# Editing a minibinder against a Blautia AraC family regulator

The target is an AraC family transcriptional regulator from Blautia.

Target sequence, possibly a single domain: MYLQLEVNNIAASANVSPAYLSALFKKNQGISLSDFITSQRISAAARYLTTTTMSLKEISLKCGYANQYYFSTSFKKKMGITPSAYREQHT

Starting minibinder: MPPSPLDEVLVLLLGLVGQAAGFRTFRRWLSDVYPRSSPRYRRLKRARARKLRRKARRIRRRARKLPPDQARAVERHLAAVERVLDE

A model of the two together, with the target as the first chain:
């Protein structure tokens, strides 16, 4: 996914820095742009967890994580519980 | 200090770009769970895309109030998002 490229492209077209855009977004939305994007990705992972029997490794790859550790850490940070616990509670 | 019209559009555009990234993973999930030919696949994909297209239209309307160079740049970004929704 080319998220940083899109932010850079938008910044360039508006003649502002990417840092300005990130600060602007956070000020107006109450969360960082990075956290907002992560929440979209985590929502997709939650759908896999509750609708399939795919392993956490497969889900992490499908959702664009470098490895299962980064997926589990990001998921717990956003959702408050681990992916395994989430699946158990919702299946 | 009141936000500029450009700043309002930029915030909305950044949010939409983030949601488009989420749409790609949503579509991947749909294709893993449903056949692409199935009515449920098509219905769910269309419903999510329609929501994002409404946001794009709202941004486009606001962008018409910007200087022409800025409005053209915003339209380029909106077109890129809409191509993602058509995939």
């Amino acid at each position: 996914m080319y998220l940083q490229l899109e932010v850079n492209n938008i910044a360039a077209s508006a003649n502002v820095s990417p840092a300005y855009l990130s600060a602007l977004f956070k000020k107006n939305q109450g969360i960082s742009l990075s956290d907002f994007i992560t929440s979209q990705r985590i929502s997709a992972a939650a759908r896999y967890l509750t609708t399939t029997t795919m392993s956490l490794k497969e889900i992490s790859l499908k959702c664009g994580y470098a490895n299962q550790y980064y997926f589990s850490t990001s998921f717990k940070k956003k959702m408050g519980i681990t992916p395994s616990a989430y699946r158990e509670q919702h299946t | 200090m009141p936000p500029s019209p450009l700043d309002e559009v930029l915030v909305l555009l950044l949010g939409l770009v983030g949601q488009a990234a989420g749409f790609r993973t949503f579509r991947r999930w749909l294709s893993d769970v449903y056949p692409r030919s199935s009515p449920r696949y098509r219905r769910l994909k269309r419903a999510r895309a329609r929501k994002l297209r409404r946001k794009a239209r709202r941004i486009r309307r606001r962008a018409r109030k910007l200087p022409p160079d800025q409005a053209r740049a915003v339209e380029r970004h909106l077109a890129a998002v809409e191509r993602v929704l058509d995939e």

All structures and binding outcomes here are computer predictions, not measurements.

## Mutant 1

Would L10Y with L14R be a gain or a loss for binding?

Prediction: A large loss. In the starting design, our first baseline, L10 rests on target A14 and L21, and L14 on target L21 and F25. The mutant cannot be placed reliably, perhaps because this greasy patch tolerates charge or bulk poorly.

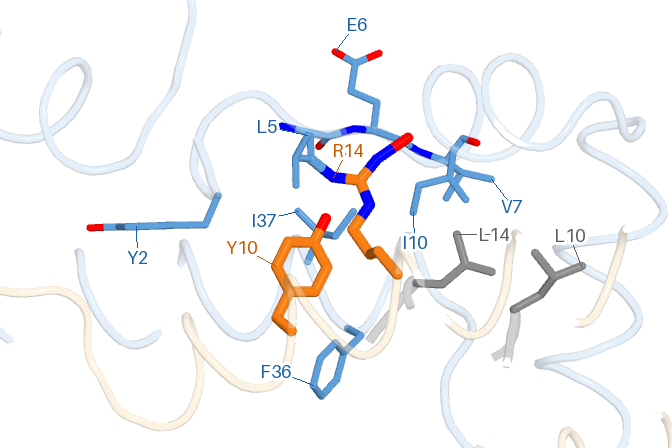
L14R and L10Y near target V7, I10 and F36, with old side chains gray, new ones orange and target residues blue. These views use one predicted model apiece and draw its polar contacts as dashes; the text goes by what most predictions agree on, which may be fewer bonds.

## Mutant 2

In what direction, if any, would D7K and V11M move binding?

Prediction: Downward. K7 gives up aspartate's hydrogen bond to target Y20 and brings a like charge near target K27. M11 trades valine's packing against target N28 and Q29 for a backbone hydrogen bond to N28. Either edit could be responsible.

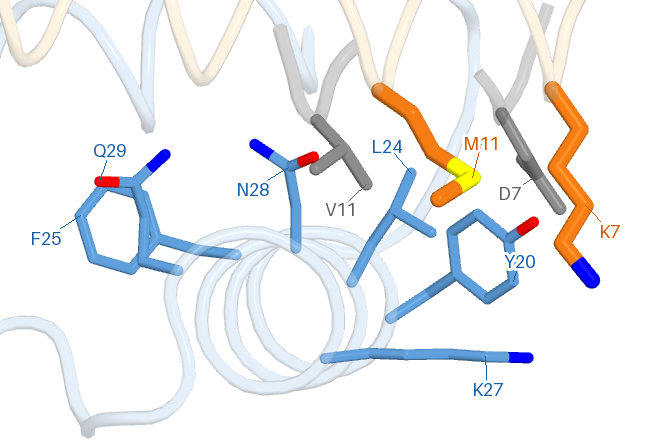
V11M and D7K beside target Y20, L24, K27 and N28.

## Mutant 3

Could P3L, T25L and V33R boost binding?

Prediction: Yes, they likely do. T25 only grazes target A44, whereas leucine nestles against target R41, A44 and C63. L3 and R33 make little contact, so this nonpolar packing is the likeliest explanation. All three edits enter the baseline.

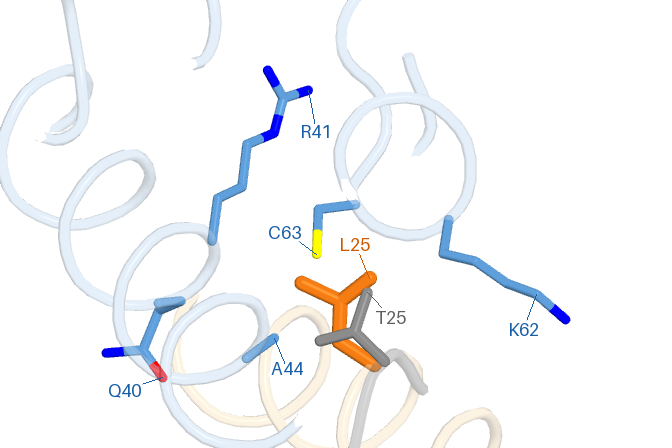
T25L beside target R41, A44 and C63.

## Mutant 4

Would V11M with L25W be a gain or a loss?

Prediction: A loss. M11 keeps target N28 but lets go of L24 and Q29. W25 reaches target I37 and Q40 while leaving C63, suggesting that a larger side chain need not fit better.

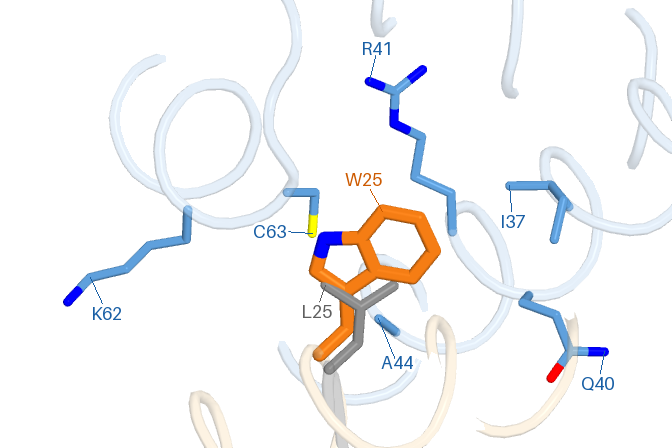
L25W among target I37, Q40, R41, A44 and C63.

## Mutant 5

Which way, if any, would L3P and H77Q move binding?

Prediction: Downward. H77 lies against target N9 and I10 and hydrogen-bonds to S13; glutamine retains only I10. P3 also loses leucine's faint contacts, and a new contact between binder A73 and target S13 apparently cannot compensate.

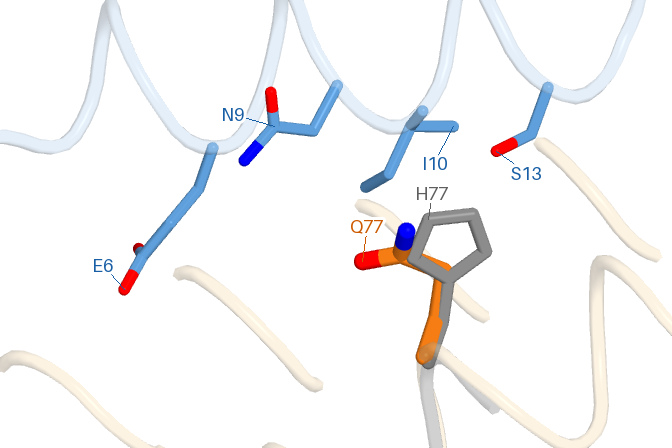
H77Q facing target N9, I10 and S13.

## Mutant 6

Could V11M, Q19E and R76Y strengthen binding?

Prediction: No, they likely weaken it. M11 again loses target L24 and Q29. E19 still meets target F36, and position 76 has little contact to lose, so suspicion falls on the methionine.

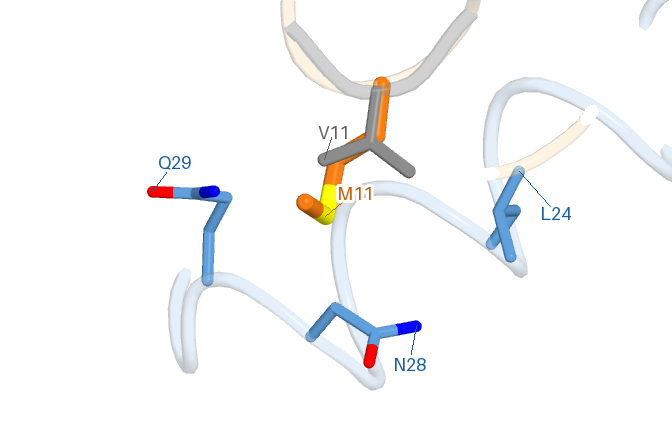
V11M beside target L24, N28 and Q29.

## Mutant 7

Would binding gain or lose from L14Y and D32W?

Prediction: It loses heavily, and no dependable bound structure emerges. Tryptophan cannot reproduce D32's pairing of a hydrogen bond to target Y48 with a salt bridge to target K62. Tyrosine may also crowd leucine's place against target L21 and F25.

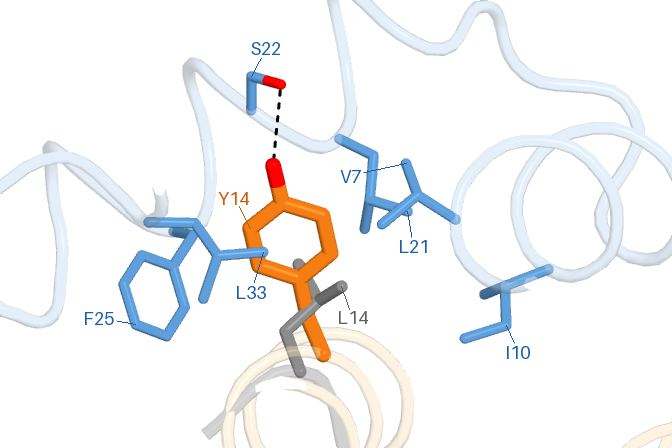
L14Y among target L21, F25 and L33.

## Mutant 8

In what direction, if any, would G18H and H77I shift binding?

Prediction: Sharply downward, leaving the binder's placement uncertain. G18 sits just within reach of target L3, F36, I37 and Q40, where histidine may lack room. I77 also lacks a polar group to bond with target S13.

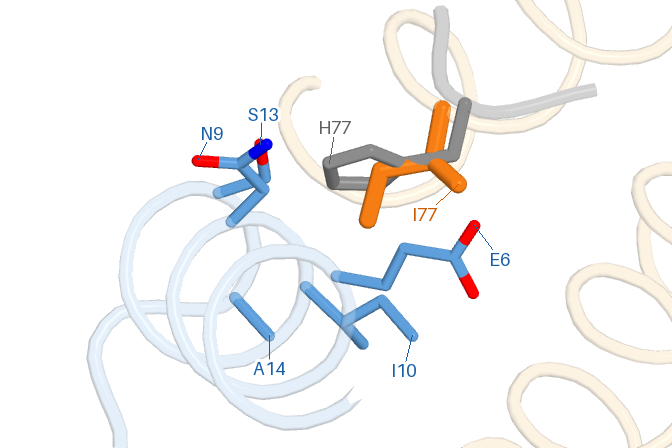
H77I facing target N9, I10 and S13.

## Mutant 9

Could L14F, F26L and R33W improve binding?

Prediction: No, they likely reduce it greatly. The edits alter both L14's fit against target L21 and F25 and the ring that F26 lays on target R47. Without a trustworthy model of the complex, the cause stays open.

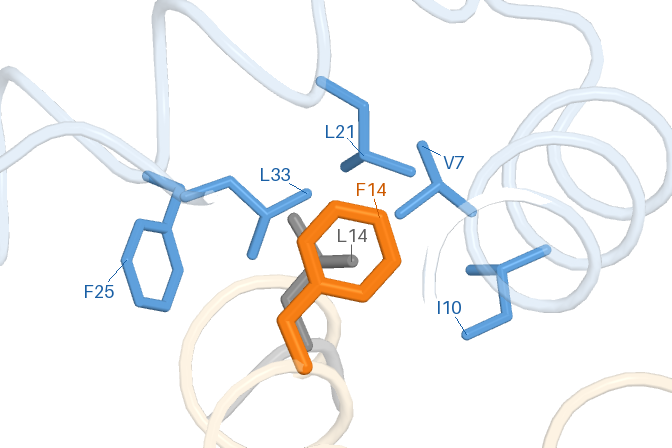
L14F among target V7, L21, F25 and L33.

## Mutant 10

Would V11A with L14F be a gain or a loss?

Prediction: A large loss. The smaller A11 no longer reaches target Q29. F14 adds target V7 and L33 to leucine's partners, but more neighbors may mean crowding for a rigid ring.

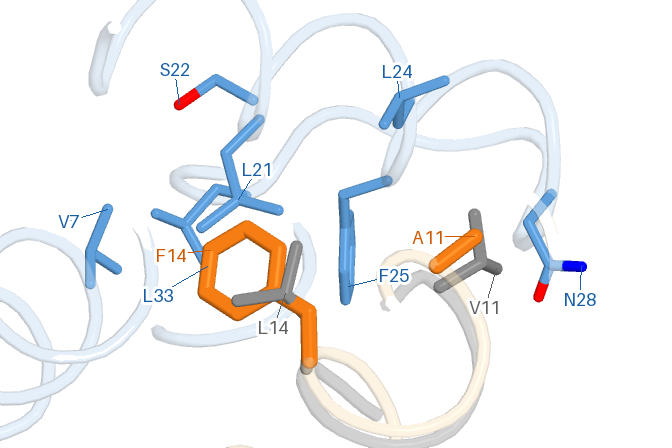
L14F and V11A near target L21, L24, F25 and N28.

## Mutant 11

Which way, if any, would G15K, L25T and R33V move binding?

Prediction: It stays about level. T25 surrenders target R41 and C63, while K15, replacing a glycine with little contact, lies along target F25, Q29 and F36 and hydrogen-bonds to Q29. These effects may cancel. The baseline is unchanged.

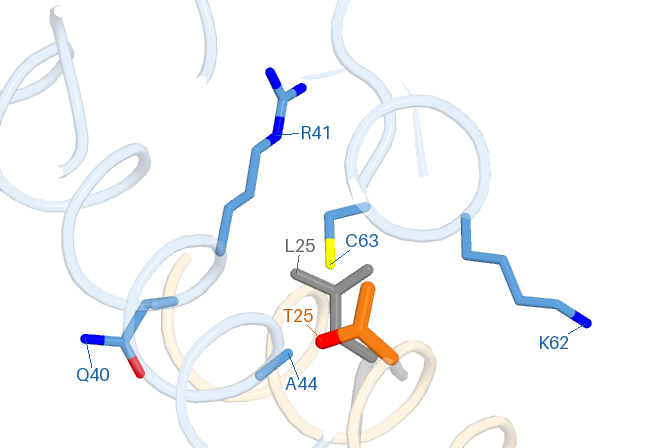
L25T beside target R41, A44 and C63.

## Mutant 12

Could L14F with R24Q boost binding?

Prediction: No, binding likely falls steeply. Neither R24 nor Q24 holds a lasting contact with the target, making this the clearest evidence against F14. The ring again reaches target V7 and L33, yet seems the wrong shape for the site.

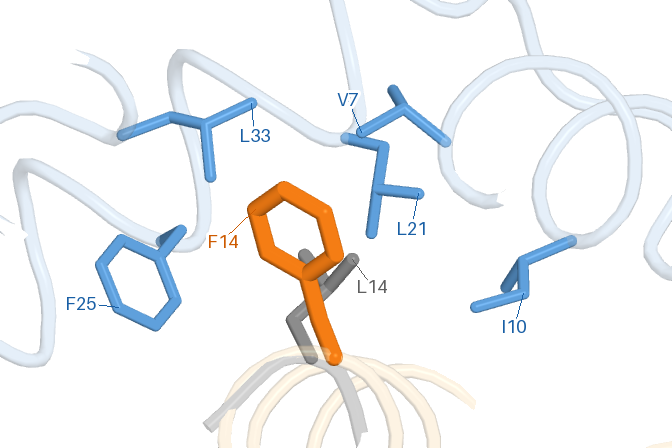
L14F surrounded by target V7, I10, L21, F25 and L33.

## Mutant 13

Would F26R and D32W bring a gain or a loss?

Prediction: A large loss. R26 replaces a neutral ring with a positive charge beside target R47, inviting repulsion. W32 settles against target T52 and M54 but forfeits aspartate's bonds to target Y48 and K62.

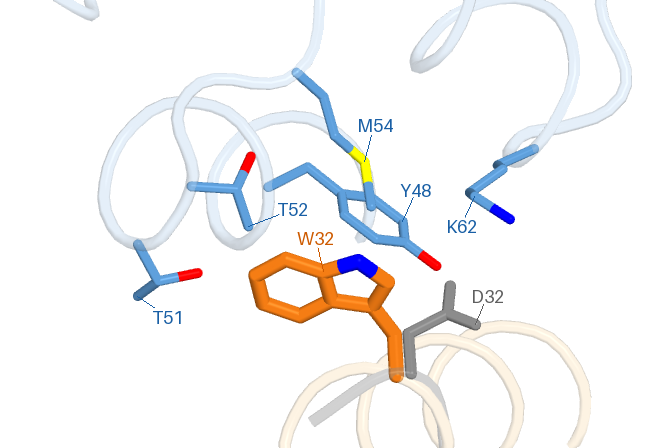
D32W near target Y48, T52, M54 and K62.

## Mutant 14

In what direction, if any, would A21L and H77P move binding?

Prediction: Upward. Binder A21 has no stable partner, but leucine reaches target L3 and R41. P77 keeps target I10 while losing N9 and the S13 hydrogen bond, and binder A73 now meets target S13. The added packing may outweigh those losses. Both edits join the baseline.

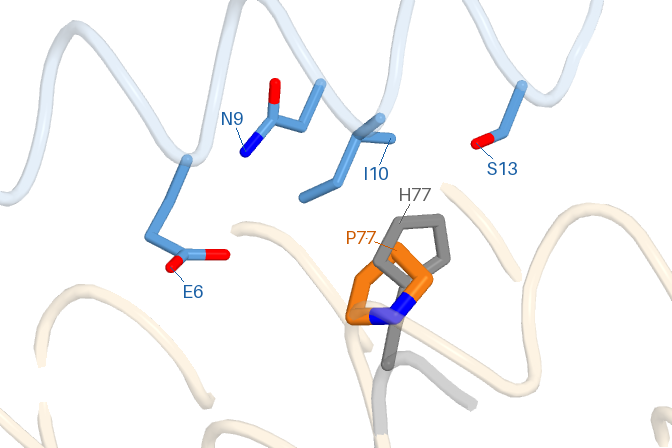
H77P facing target N9, I10 and S13.

## Mutant 15

Could L21A and R28E strengthen binding?

Prediction: No, they likely weaken it. E28 turns a pairing of like charges with target K62 into a salt bridge, which looks attractive. However, arginine's packing on that lysine disappears, and A21 loses target L3 and R41. The lost packing may matter more.

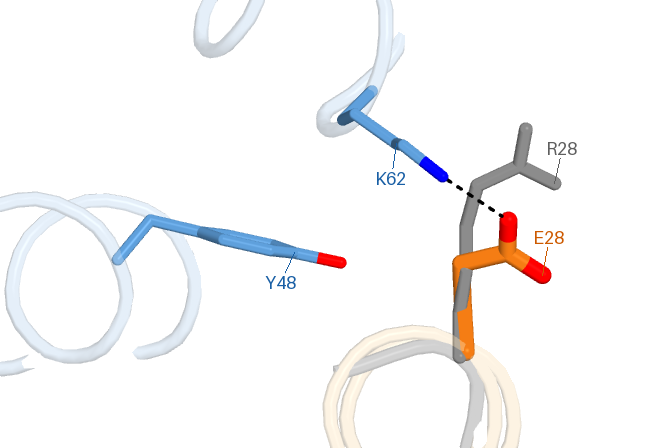
R28E beside target Y48 and K62.

## Mutant 16

Would G15I with P77H be a gain or a loss?

Prediction: A gain. Where glycine only skims the surface, I15 presses against target F25 and Q29. H77 recovers target N9 and the hydrogen bond to S13. Both plausibly help, although binder Q19 slips off target F36, and both pass into the baseline.

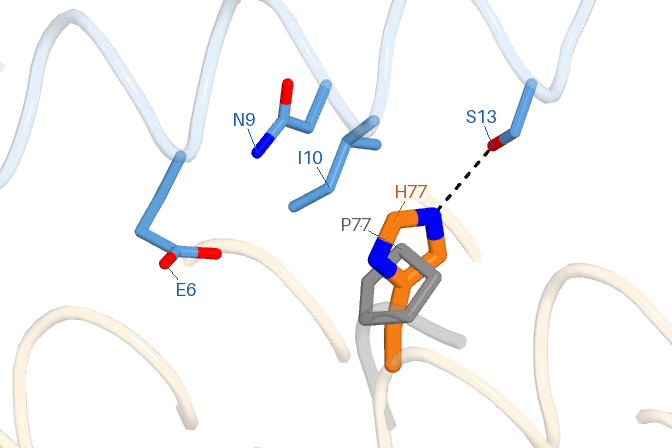
P77H facing target N9, I10 and S13.

## Mutant 17

Which way, if any, would L21A and D32F shift binding?

Prediction: Downward. F32 exchanges the bonds to target Y48 and K62 for contact with T52 and M54, and binder V11, L14 and F26 each lose some packing. Binder L21 only brushes the target in this baseline, so D32F seems the likelier cause.

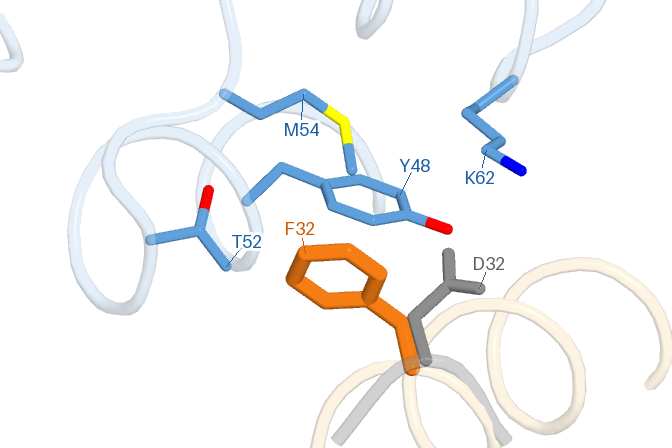
D32F near target Y48, T52, M54 and K62.

## Mutant 18

Could L13V, L14Q and A73Q improve binding?

Prediction: No, they likely reduce it. V13 keeps target I10, Q14 keeps target L21, F25 and L33, and Q73 meets target S13 more fully. Contacts alone don't explain the drop, though burying polar Q14 among hydrophobic residues may be costly.

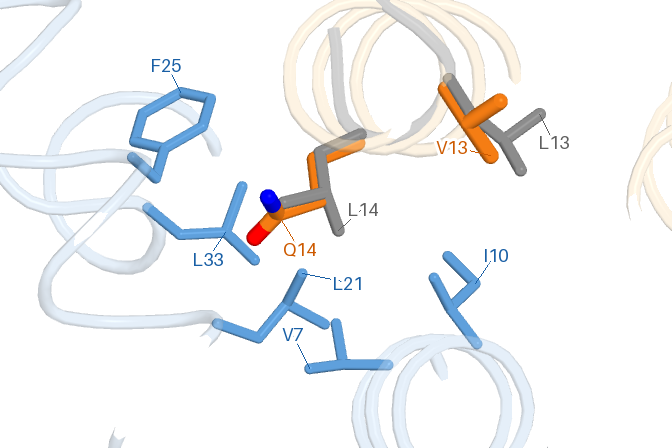
L14Q and L13V near target I10, L21, F25 and L33.

## The best design

Mutant 16 is the overall best, with a confidently modelled interface and far better predicted binding than the start. It carries P3L, G15I, A21L, T25L and V33R.

Final sequence: MPLSPLDEVLVLLLILVGQALGFRLFRRWLSDRYPRSSPRYRRLKRARARKLRRKARRIRRRARKLPPDQARAVERHLAAVERVLDE

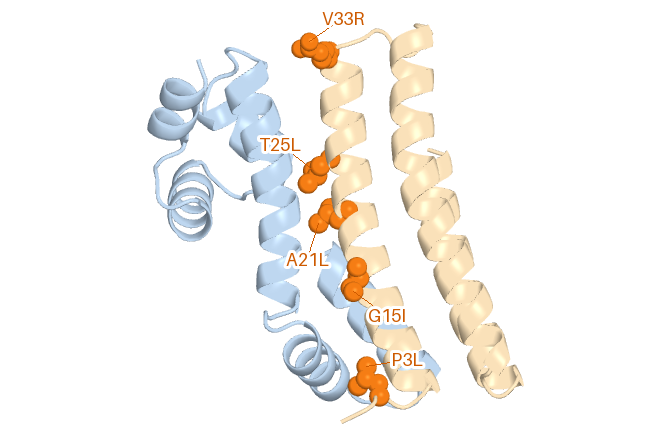
The final complex, with the target pale blue, the binder pale orange and side chains that differ from the start as orange spheres.

## What this target wants

Every mutant combines edits, so preferences at single positions are inferences.

The predictions favor a first helix with an aliphatic face: binder L10, V11, L14 and I15 cover the patch around target L21, L24 and F25. Leucine looks especially important at position 14, where every mutant with an aromatic, charged or polar replacement fares worse. Valine appears preferable to methionine or alanine at 11. Further along, leucine suits position 25, against target R41, A44 and C63, and probably position 21 too.

They also favor keeping specific polar partners: binder D7 with target Y20, binder D32 with target Y48 and K62, and, less strictly, binder H77 with target S13. Binder F26 and the unedited W29 supply aromatic packing around target R47.

Avoid rings at binder positions 14 and 32, extra bulk at 18, tryptophan at 25, and new positive charges beside target K27 or R47. The predictions favor filling unused space with medium-sized hydrophobic side chains while preserving the fit already there.